# Tuning an antibody against a TIGR04563 family protein

The target is a TIGR04563 family protein from Myxococcota, and the sequence used may be a single domain of it. The binding site consists mainly of a short, polar loop and the helices on either side.

Target sequence: MAGTDKRKQSLYFPEEMLKEIQEEANRQDRSLSWVVQQAWKIARDRIKSFPAVNDVTGDERQDPREEGRS

The binder is an antibody Fv, with residues numbered sequentially along each chain.

Starting design: VH: EVQLVESGGGLVQPGGSLRLSCAASEFDLSDYAMSWVRQAPGKGLEWVSVIYKGGNTLYADSVKGRFTISRDNSKNTLYLQMNSLRAEDTGVYYCARSLNSRFDYWGQGTLVTVSS VL: DIQMTQSPSSLSASVGDRVTITCQASQDIGAELNWYQQKPGKAPKLLIFDADDLQTGVPSRFSASGSGTDFTFTISSLQPEDIATYYCHQVYDPLTTFGQGTRLEIK

Here is the predicted structure of the unmutated complex.
Amino acid sequence: MAGTDKRKQSLYFPEEMLKEIQEEANRQDRSLSWVVQQAWKIARDRIKSFPAVNDVTGDERQDPREEGRS
Amino acid sequence: EVQLVESGGGLVQPGGSLRLSCAASEFDLSDYAMSWVRQAPGKGLEWVSVIYKGGNTLYADSVKGRFTISRDNSKNTLYLQMNSLRAEDTGVYYCARSLNSRFDYWGQGTLVTVSS
Amino acid sequence: DIQMTQSPSSLSASVGDRVTITCQASQDIGAELNWYQQKPGKAPKLLIFDADDLQTGVPSRFSASGSGTDFTFTISSLQPEDIATYYCHQVYDPLTTFGQGTRLEIK
């Protein structure tokens, strides 16, 4: 039970984004999961280059309270 | 209600040709991928060919070069042109509507017998 | 081609029994698997898609699970009208393939 269920996840999408994903799935005759997986393959390296929360560099520039107390 | 009705099956000698038709009603055939699936007597299901919404096609290796899938949107009809028929092509031929890779509606099939 | 192997090839069970059919793919296909029921002399009918999602109008005694290479189809309480051959169907590869079928009979 646990092993197979771990590969199934529920996600929320903005309404317009979901509609576009559904339309593309229909156009290609593929599952929604397949389309989302292709999108991740295309974007993964770029997304992995985004700063993480602990890697934030910009939030210290303009907040005097944060600078005075750190 | 969605209906698919196949026709054009029959008895044909090896090397002969047949054209199968699948008339669709209650939906627009151009809005879906459409497939042919066949079943030899007493055997399982075998996918044959698909035509995608945009008109691209794909064929099983066993029929590639001999069969051509097509559709006429003005008649809401799917076709399978079958050339160079062989005994192993004998079976019931179903047309199926595809919704996101699932075959959600099927016709009742038309029998093709290839026999000398 | 991705080969789909069903087990068992046939089985006989009593009304009310829990029936389980398995399907094994020759490679990881994610959840890209459907299940069909075919009664004698009839066209196949879609029961389950995306490995475990029940098609509209299909009784809740039918269920399925699995992902990757190993998939299970279950009838929780067998009914007389469930006499049929059941097929799994991989749709991971556009060159889509069916299992060889499992013939189910009532004792």
């Amino acid at each position: 039970m646990a092993g197979t269920d771990k590969r199934k996840q529920s996600l929320y999408f903005p309404e317009e984004m979901l509609k576009e994903i559904q339309e593309e799935a229909n156009r290609q005759d593929r599952s929604l999961s397949w389309v989302v997986q292709q999108a991740w393959k295309i974007a993964r390296d770029r997304i992995k280059s985004f700063p993480a929360v602990n890697d934030v560099t910009g939030d210290e520039r303009q907040d005097p309270r944060e600078e005075g107390r750190s | 209600e969605v209906q698919l009705v196949e026709s054009g099956g029959g008895l044909v000698q090896p090397g002969g040709s047949l054209r199968l038709s699948c008339a669709a009603s209650e939906f627009d055939l151009s809005d879906y991928a459409m497939s042919w699936v066949r079943q030899a007597p007493g055997k399982g299901l075998e996918w044959v060919s698909v035509i995608y919404k945009g008109g691209n096609t794909l064929y099983a290796d066993s029929v590639k070069g001999r069969f051509t899938i097509s559709r006429d949107n003005s008649k809401n009809t799917l076709y399978l042109q079958m050339n160079s028929l062989r005994a192993e092509d004998t079976g019931v031929y179903y047309c199926a509507r595809s919704l996101n890779s699932r075959f959600d509606y099927w016709g009742q099939g038309t029998l093709v017998t290839v026999s000398s | 081609d991705i080969q789909m192997t069903q087990s068992p090839s046939s089985l006989s069970a009593s009304v009310g029994d829990r029936v389980t059919i398995t399907c094994q793919a020759s490679q990881d296909i994610g959840a890209e698997l459907n299940w069909y029921q075919q009664k004698p002399g009839k066209a196949p009918k879609l029961l389950i898609f995306d490995a475990d999602d029940l098609q509209t109008g299909v009784p809740s005694r039918f269920s399925a699970s699995g992902s990757g290479t190993d998939f299970t189809f279950t009838i929780s309480s067998l009914q007389p009208e469930d006499i049929a051959t059941y097929y799994c169907h991989q749709v991971y590869d556009p060159l889509t393939t069916f299992g060889q079928g499992t013939r189910l009979e009532i004792k």

All structures and binding effects described here are computed, and however reasonable they look, none has been measured.

In the starting model, the heavy chain gathers around Asp29 of the target loop, while the light chain meets target Arg30 and Ser31 and forms salt bridges with target Arg7 and Lys8. Each mutant is made from, and compared with, the best design so far.

## 1. Heavy S98A

Heavy S98A is predicted to weaken binding. Ser98, in CDR-H3, hydrogen-bonds to target Asp29, and alanine lacks the hydroxyl needed to do so. The mutant cannot be placed reliably on the target, so the lost bond is a likely explanation rather than a demonstrated one. Serine stays.

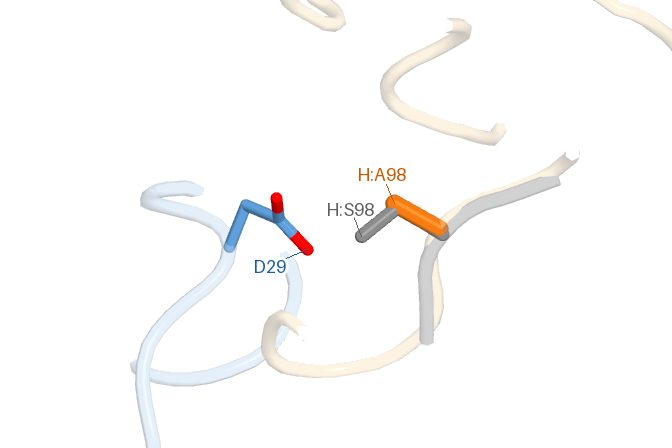
Heavy S98A beside target Asp29, with the old side chain in gray, the new one in orange and the target in blue. The close-ups each come from a single predicted structure, whose polar contacts are dashed; the text counts only contacts that most of the models share.

## 2. Heavy S101N

With heavy S101N, predicted affinity is lower. Ser101, also in CDR-H3, hydrogen-bonds to target Asp29 through both its backbone and its hydroxyl. The mutant yields no dependable model of the complex, but asparagine may be too bulky so close to the target loop. The replacement is dropped.

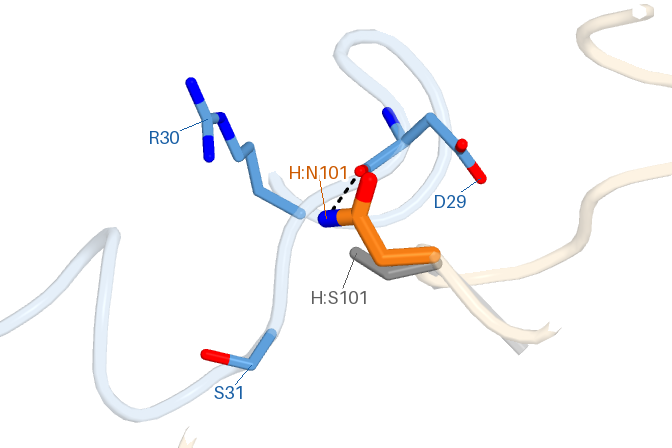
Heavy S101N with target Asp29, Arg30 and Ser31.

## 3. Light E32F

Light E32F comes out ahead in the prediction. Glu32, in CDR-L1, hydrogen-bonds to target Ser31, whereas phenylalanine rests against target Trp34 and Gln37. An aromatic ring probably suits this helix face because it covers the tryptophan's nonpolar surface.

The binder also shifts. Heavy Tyr52 gains contact with target Gln28, heavy Asn100 trades hydrogen bonds to the target backbone for packing against Arg30, and light Asp52 replaces light Asp28 in the salt bridge to target Arg7. These changes may contribute too. Phe32 is carried forward.

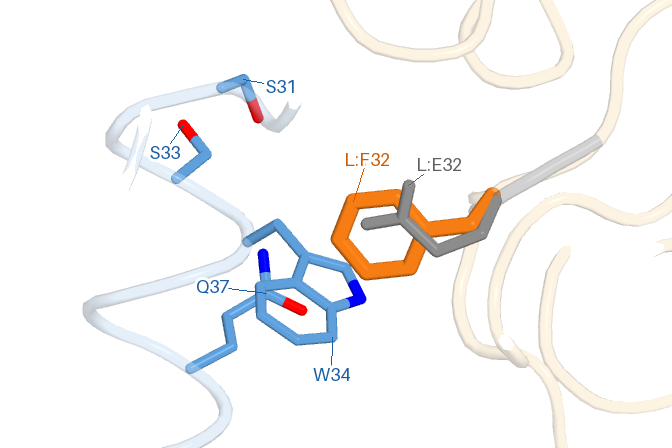
Light E32F with target Ser31, Ser33, Trp34 and Gln37, the old binder laid onto the new pose.

## 4. Light P94I

Light P94I leaves predicted affinity about the same. Proline and isoleucine alike only graze target Arg30 from this CDR-L3 position. Nearby, a backbone hydrogen bond to that arginine passes from light Tyr92 to light Asp93, and Tyr92 settles against target Lys41. The rearrangement brings no clear gain, and proline stays.

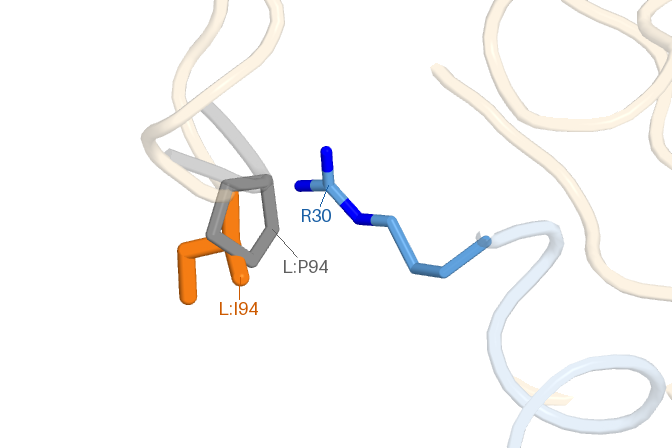
Light P94I beside target Arg30.

## 5. Light G30D

The light G30D mutant falls far behind in the prediction. Gly30, in CDR-L1, has no persistent contact with the target, and the mutant's placement is uncertain, so contacts do not explain the loss. A charged carboxylate may be poorly accommodated here. Glycine is retained.

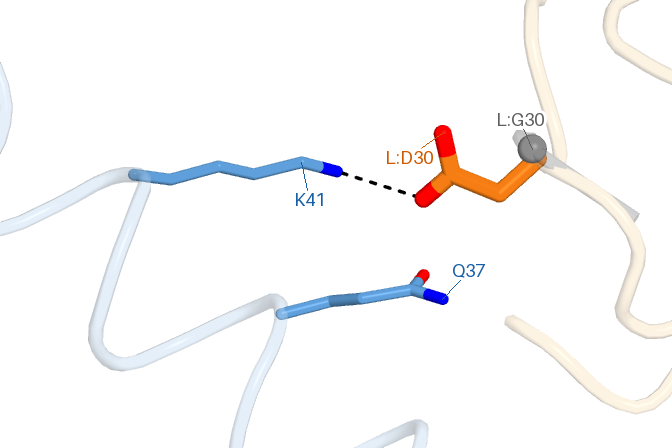
Light G30D with target Gln37 and Lys41.

## 6. Heavy A33P

Heavy A33P is predicted to weaken binding greatly. Ala33, in CDR-H1, lies against target Asp29. Proline restricts the backbone and removes its amide hydrogen, which could distort this part of the binding surface, although no trustworthy pose is available to confirm it. Alanine stays.

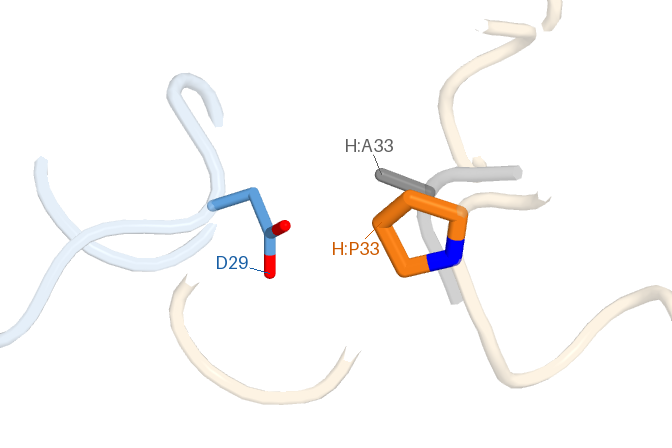
Heavy A33P beside target Asp29.

## 7. Light Y92W

Predicted affinity is higher with light Y92W. In the best design so far, Tyr92 of CDR-L3 hydrogen-bonds to target Lys41 and, through its backbone, to target Arg30 and Trp34. Tryptophan keeps the backbone bond to Trp34, exchanges the one to Arg30 for one to Gln38, and spreads across target Trp34, Gln37, Gln38 and Lys41. Heavy Ser101 also comes to lie against target Arg30.

The larger ring's coverage of the helix appears to outweigh the lost bond to the lysine. Trp92 is carried forward.

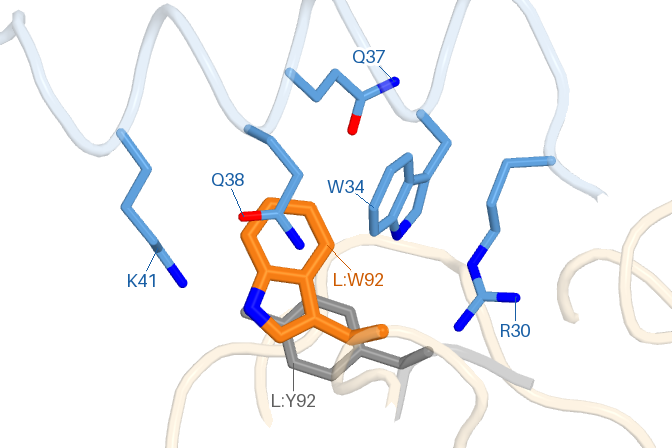
Light Y92W with target Arg30, Trp34, Gln37, Gln38 and Lys41.

## 8. Heavy S101A

Heavy S101A is predicted to strengthen binding. The serine hydroxyl, by now bonded to target Arg30 and the backbone of target Asp29, disappears. Alanine keeps the main-chain hydrogen bonds to Asp29 and the packing against Arg30.

A hydroxyl must shed water to enter an interface, and here its bonds may not repay that cost. Together with the asparagine result, this suggests a preference for a small, nonpolar side chain. Ala101 is carried forward.

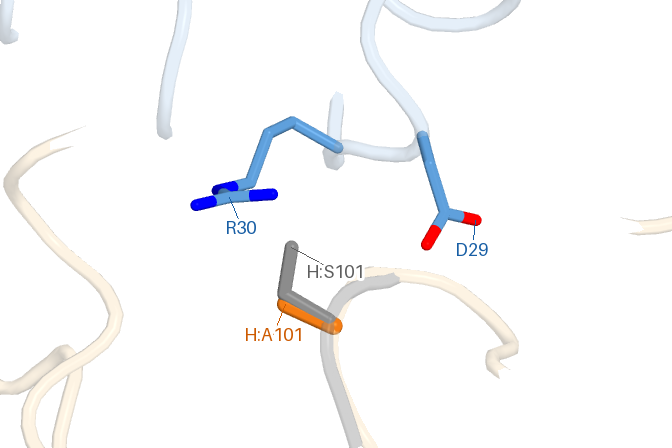
Heavy S101A with target Asp29 and Arg30.

## 9. Light F32I

Predicted affinity is much lower for light F32I. Isoleucine still touches target Trp34 but loses phenylalanine's contact with Gln37, and the binder shifts. Light Trp92 loses its packing against Trp34 and its backbone bond to target Gln38, while heavy Lys53 loses a hydrogen bond to target Asn26.

Hydrophobicity alone seems insufficient: a flat ring apparently seats the binder better than either a branched side chain or the original glutamate. Phenylalanine stays.

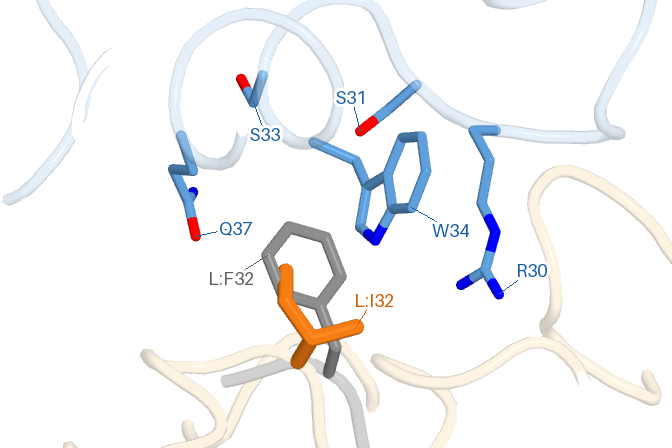
Light F32I with target Arg30, Ser31, Ser33, Trp34 and Gln37.

## 10. Heavy A101E

Heavy A101E comes out behind in the prediction. Glutamate preserves alanine's backbone bonds to target Asp29 and its contact with Arg30, but puts a negative charge close to the aspartate. Light Asp93 also loses its backbone bond to target Arg30, and light Pro94 its contact with target Trp34. Repulsion and extra bulk are plausible causes, so far consistent with a small, neutral residue fitting best. Alanine is retained.

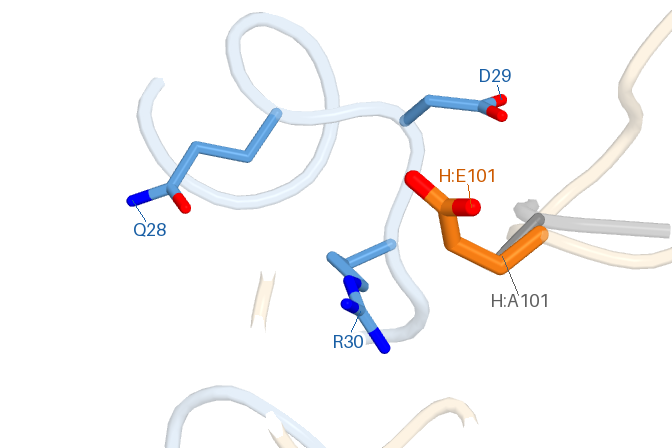
Heavy A101E with target Gln28, Asp29 and Arg30.

## 11. Light V91I

The prediction is essentially unchanged by light V91I. Val91, in CDR-L3, hydrogen-bonds to target Arg30 through its backbone. Isoleucine does the same and adds a backbone bond to target Trp34. Because the position works through its main chain, a slightly longer side chain may matter little. Valine stays.

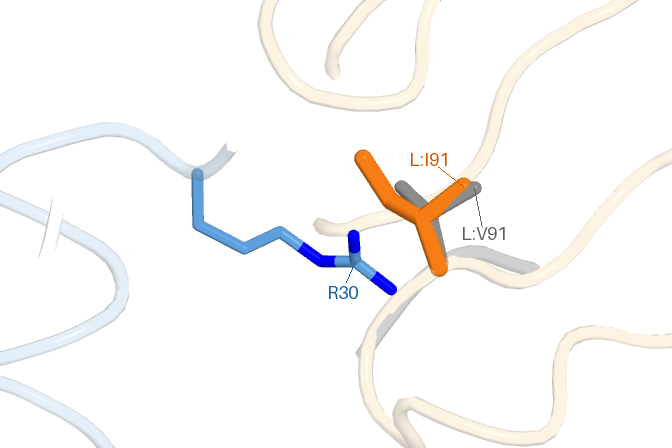
Light V91I beside target Arg30.

## 12. Light G30S

Light G30S comes out level in the prediction. Serine adds a hydrogen bond to target Gln37 where glycine makes no lasting contact, but that bond may merely replace one to water. Tolerance of serine suggests that aspartate's earlier penalty reflects its charge or size rather than a strict need for glycine. The replacement is not adopted.

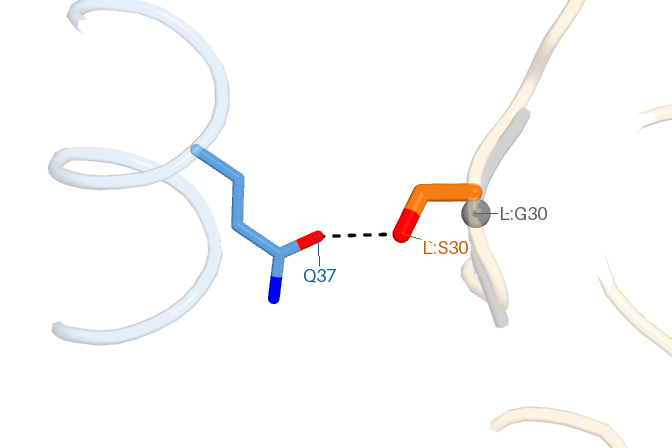
Light G30S beside target Gln37.

## 13. Heavy N100E

Heavy N100E has little effect on predicted affinity. Like asparagine, glutamate at this CDR-H3 position bonds to target Asp29 through its backbone and lies against Arg30. It adds contact with target Ser31, while light Pro94 loses contact with target Trp34. An acid is thus tolerated here, unlike at heavy position 101, perhaps because it points away from the aspartate. Asparagine stays.

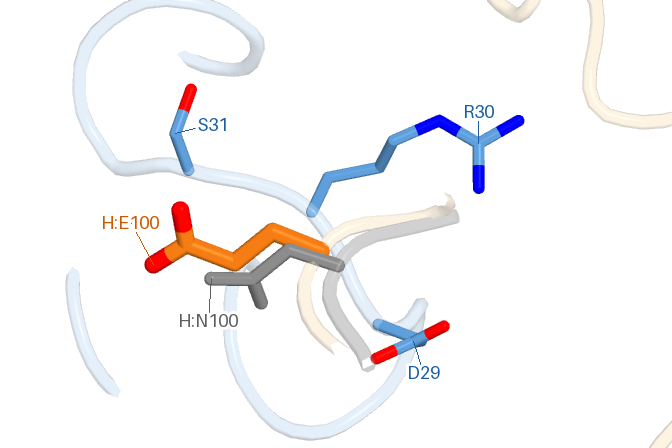
Heavy N100E with target Asp29, Arg30 and Ser31.

## 14. Heavy N56D

Predicted binding holds steady with heavy N56D. Asn56, in CDR-H2, only brushes target Arg27, whereas aspartate forms a salt bridge with it. Ion pairs at the edge of an interface compete with water, which may explain the lack of benefit. Asparagine is retained.

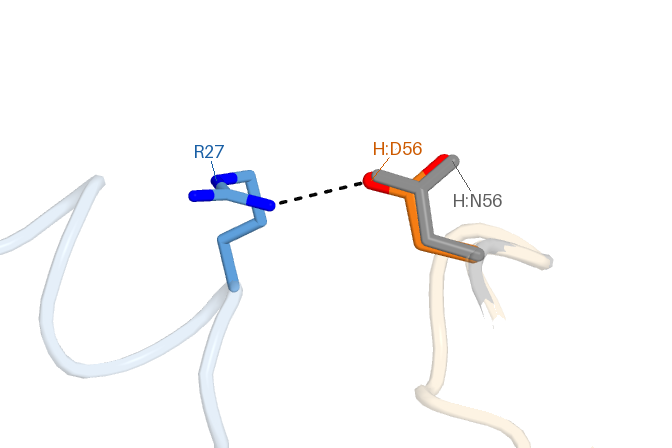
Heavy N56D beside target Arg27.

## 15. Light D28N

Light D28N makes no appreciable difference to the prediction. Asp28, in CDR-L1, lost its salt bridge when the binder shifted with E32F and now only skims target Lys41. Asparagine makes no sustained contact, so the charge seems dispensable in this pose. Aspartate stays.

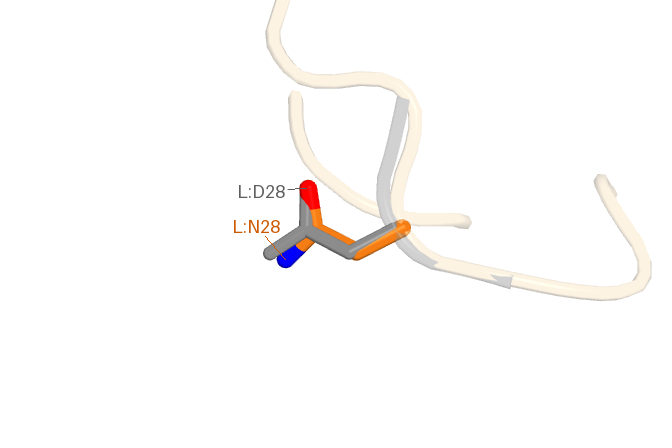
Light D28N, with no target residue close enough to be drawn.

## 16. Heavy Y52R

The heavy Y52R mutant comes out roughly even in the prediction. Tyr52, in CDR-H2, rests against target Gln28 and Asp29. Arginine keeps the Gln28 contact and hydrogen-bonds to that residue's side chain and backbone. However, it loses the Asp29 contact and approaches the like charges of target Arg27 and Arg30, while heavy Lys53 loses its bond to target Asn26. Gains and losses may cancel, and tyrosine stays.

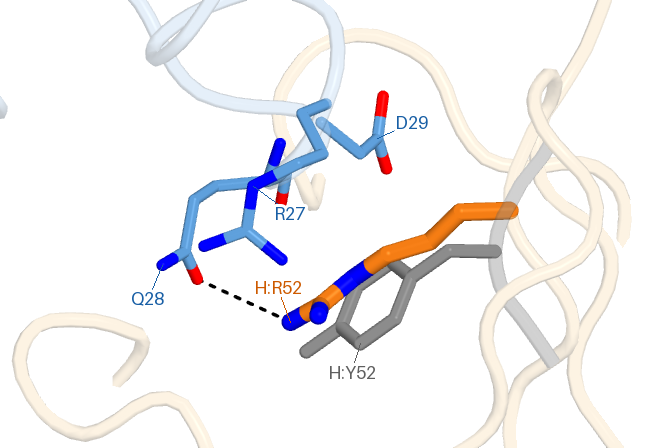
Heavy Y52R with target Arg27, Gln28 and Asp29.

## The final design

The best design combines light E32F, light Y92W and heavy S101A. It comes out far ahead of the starting antibody in the prediction, with moderate confidence in the modelled interface.

Final design: VH: EVQLVESGGGLVQPGGSLRLSCAASEFDLSDYAMSWVRQAPGKGLEWVSVIYKGGNTLYADSVKGRFTISRDNSKNTLYLQMNSLRAEDTGVYYCARSLNARFDYWGQGTLVTVSS VL: DIQMTQSPSSLSASVGDRVTITCQASQDIGAFLNWYQQKPGKAPKLLIFDADDLQTGVPSRFSASGSGTDFTFTISSLQPEDIATYYCHQVWDPLTTFGQGTRLEIK

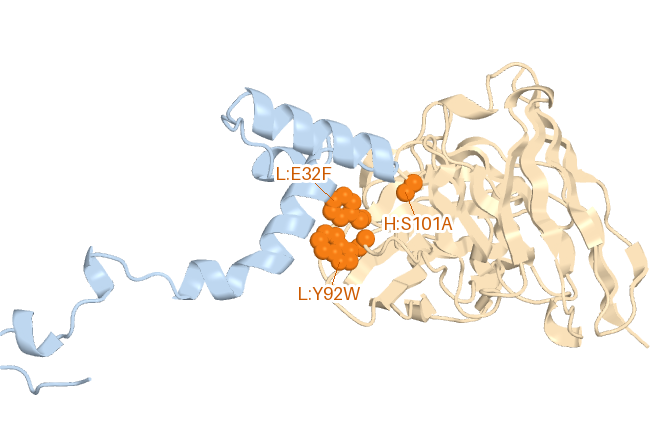
The final complex, with the target in pale blue, the binder in pale orange and the side chains that differ from the start as orange spheres.

## What the target asks of a binder

The predictions favor a close fit around target Asp29 and Arg30. Heavy position 98 does better with a hydroxyl for the aspartate, and heavy position 33 with alanine rather than proline. Heavy position 101 prefers a small, nonpolar side chain, with its backbone supplying the hydrogen bonds. The backbones of heavy Asn100 and light Val91 and Asp93 also hold this loop.

On the helix bearing target Trp34, Gln37, Gln38 and Lys41, the predictions favor broad aromatic surfaces: phenylalanine at light position 32 and tryptophan at light position 92. Added polar contacts to target Arg27, Gln28 or Gln37 bring no clear predicted gain. The choices to avoid are alanine at heavy 98, proline at heavy 33, larger polar or acidic residues at heavy 101, aspartate at light 30, and a branched aliphatic side chain in place of the ring at light 32.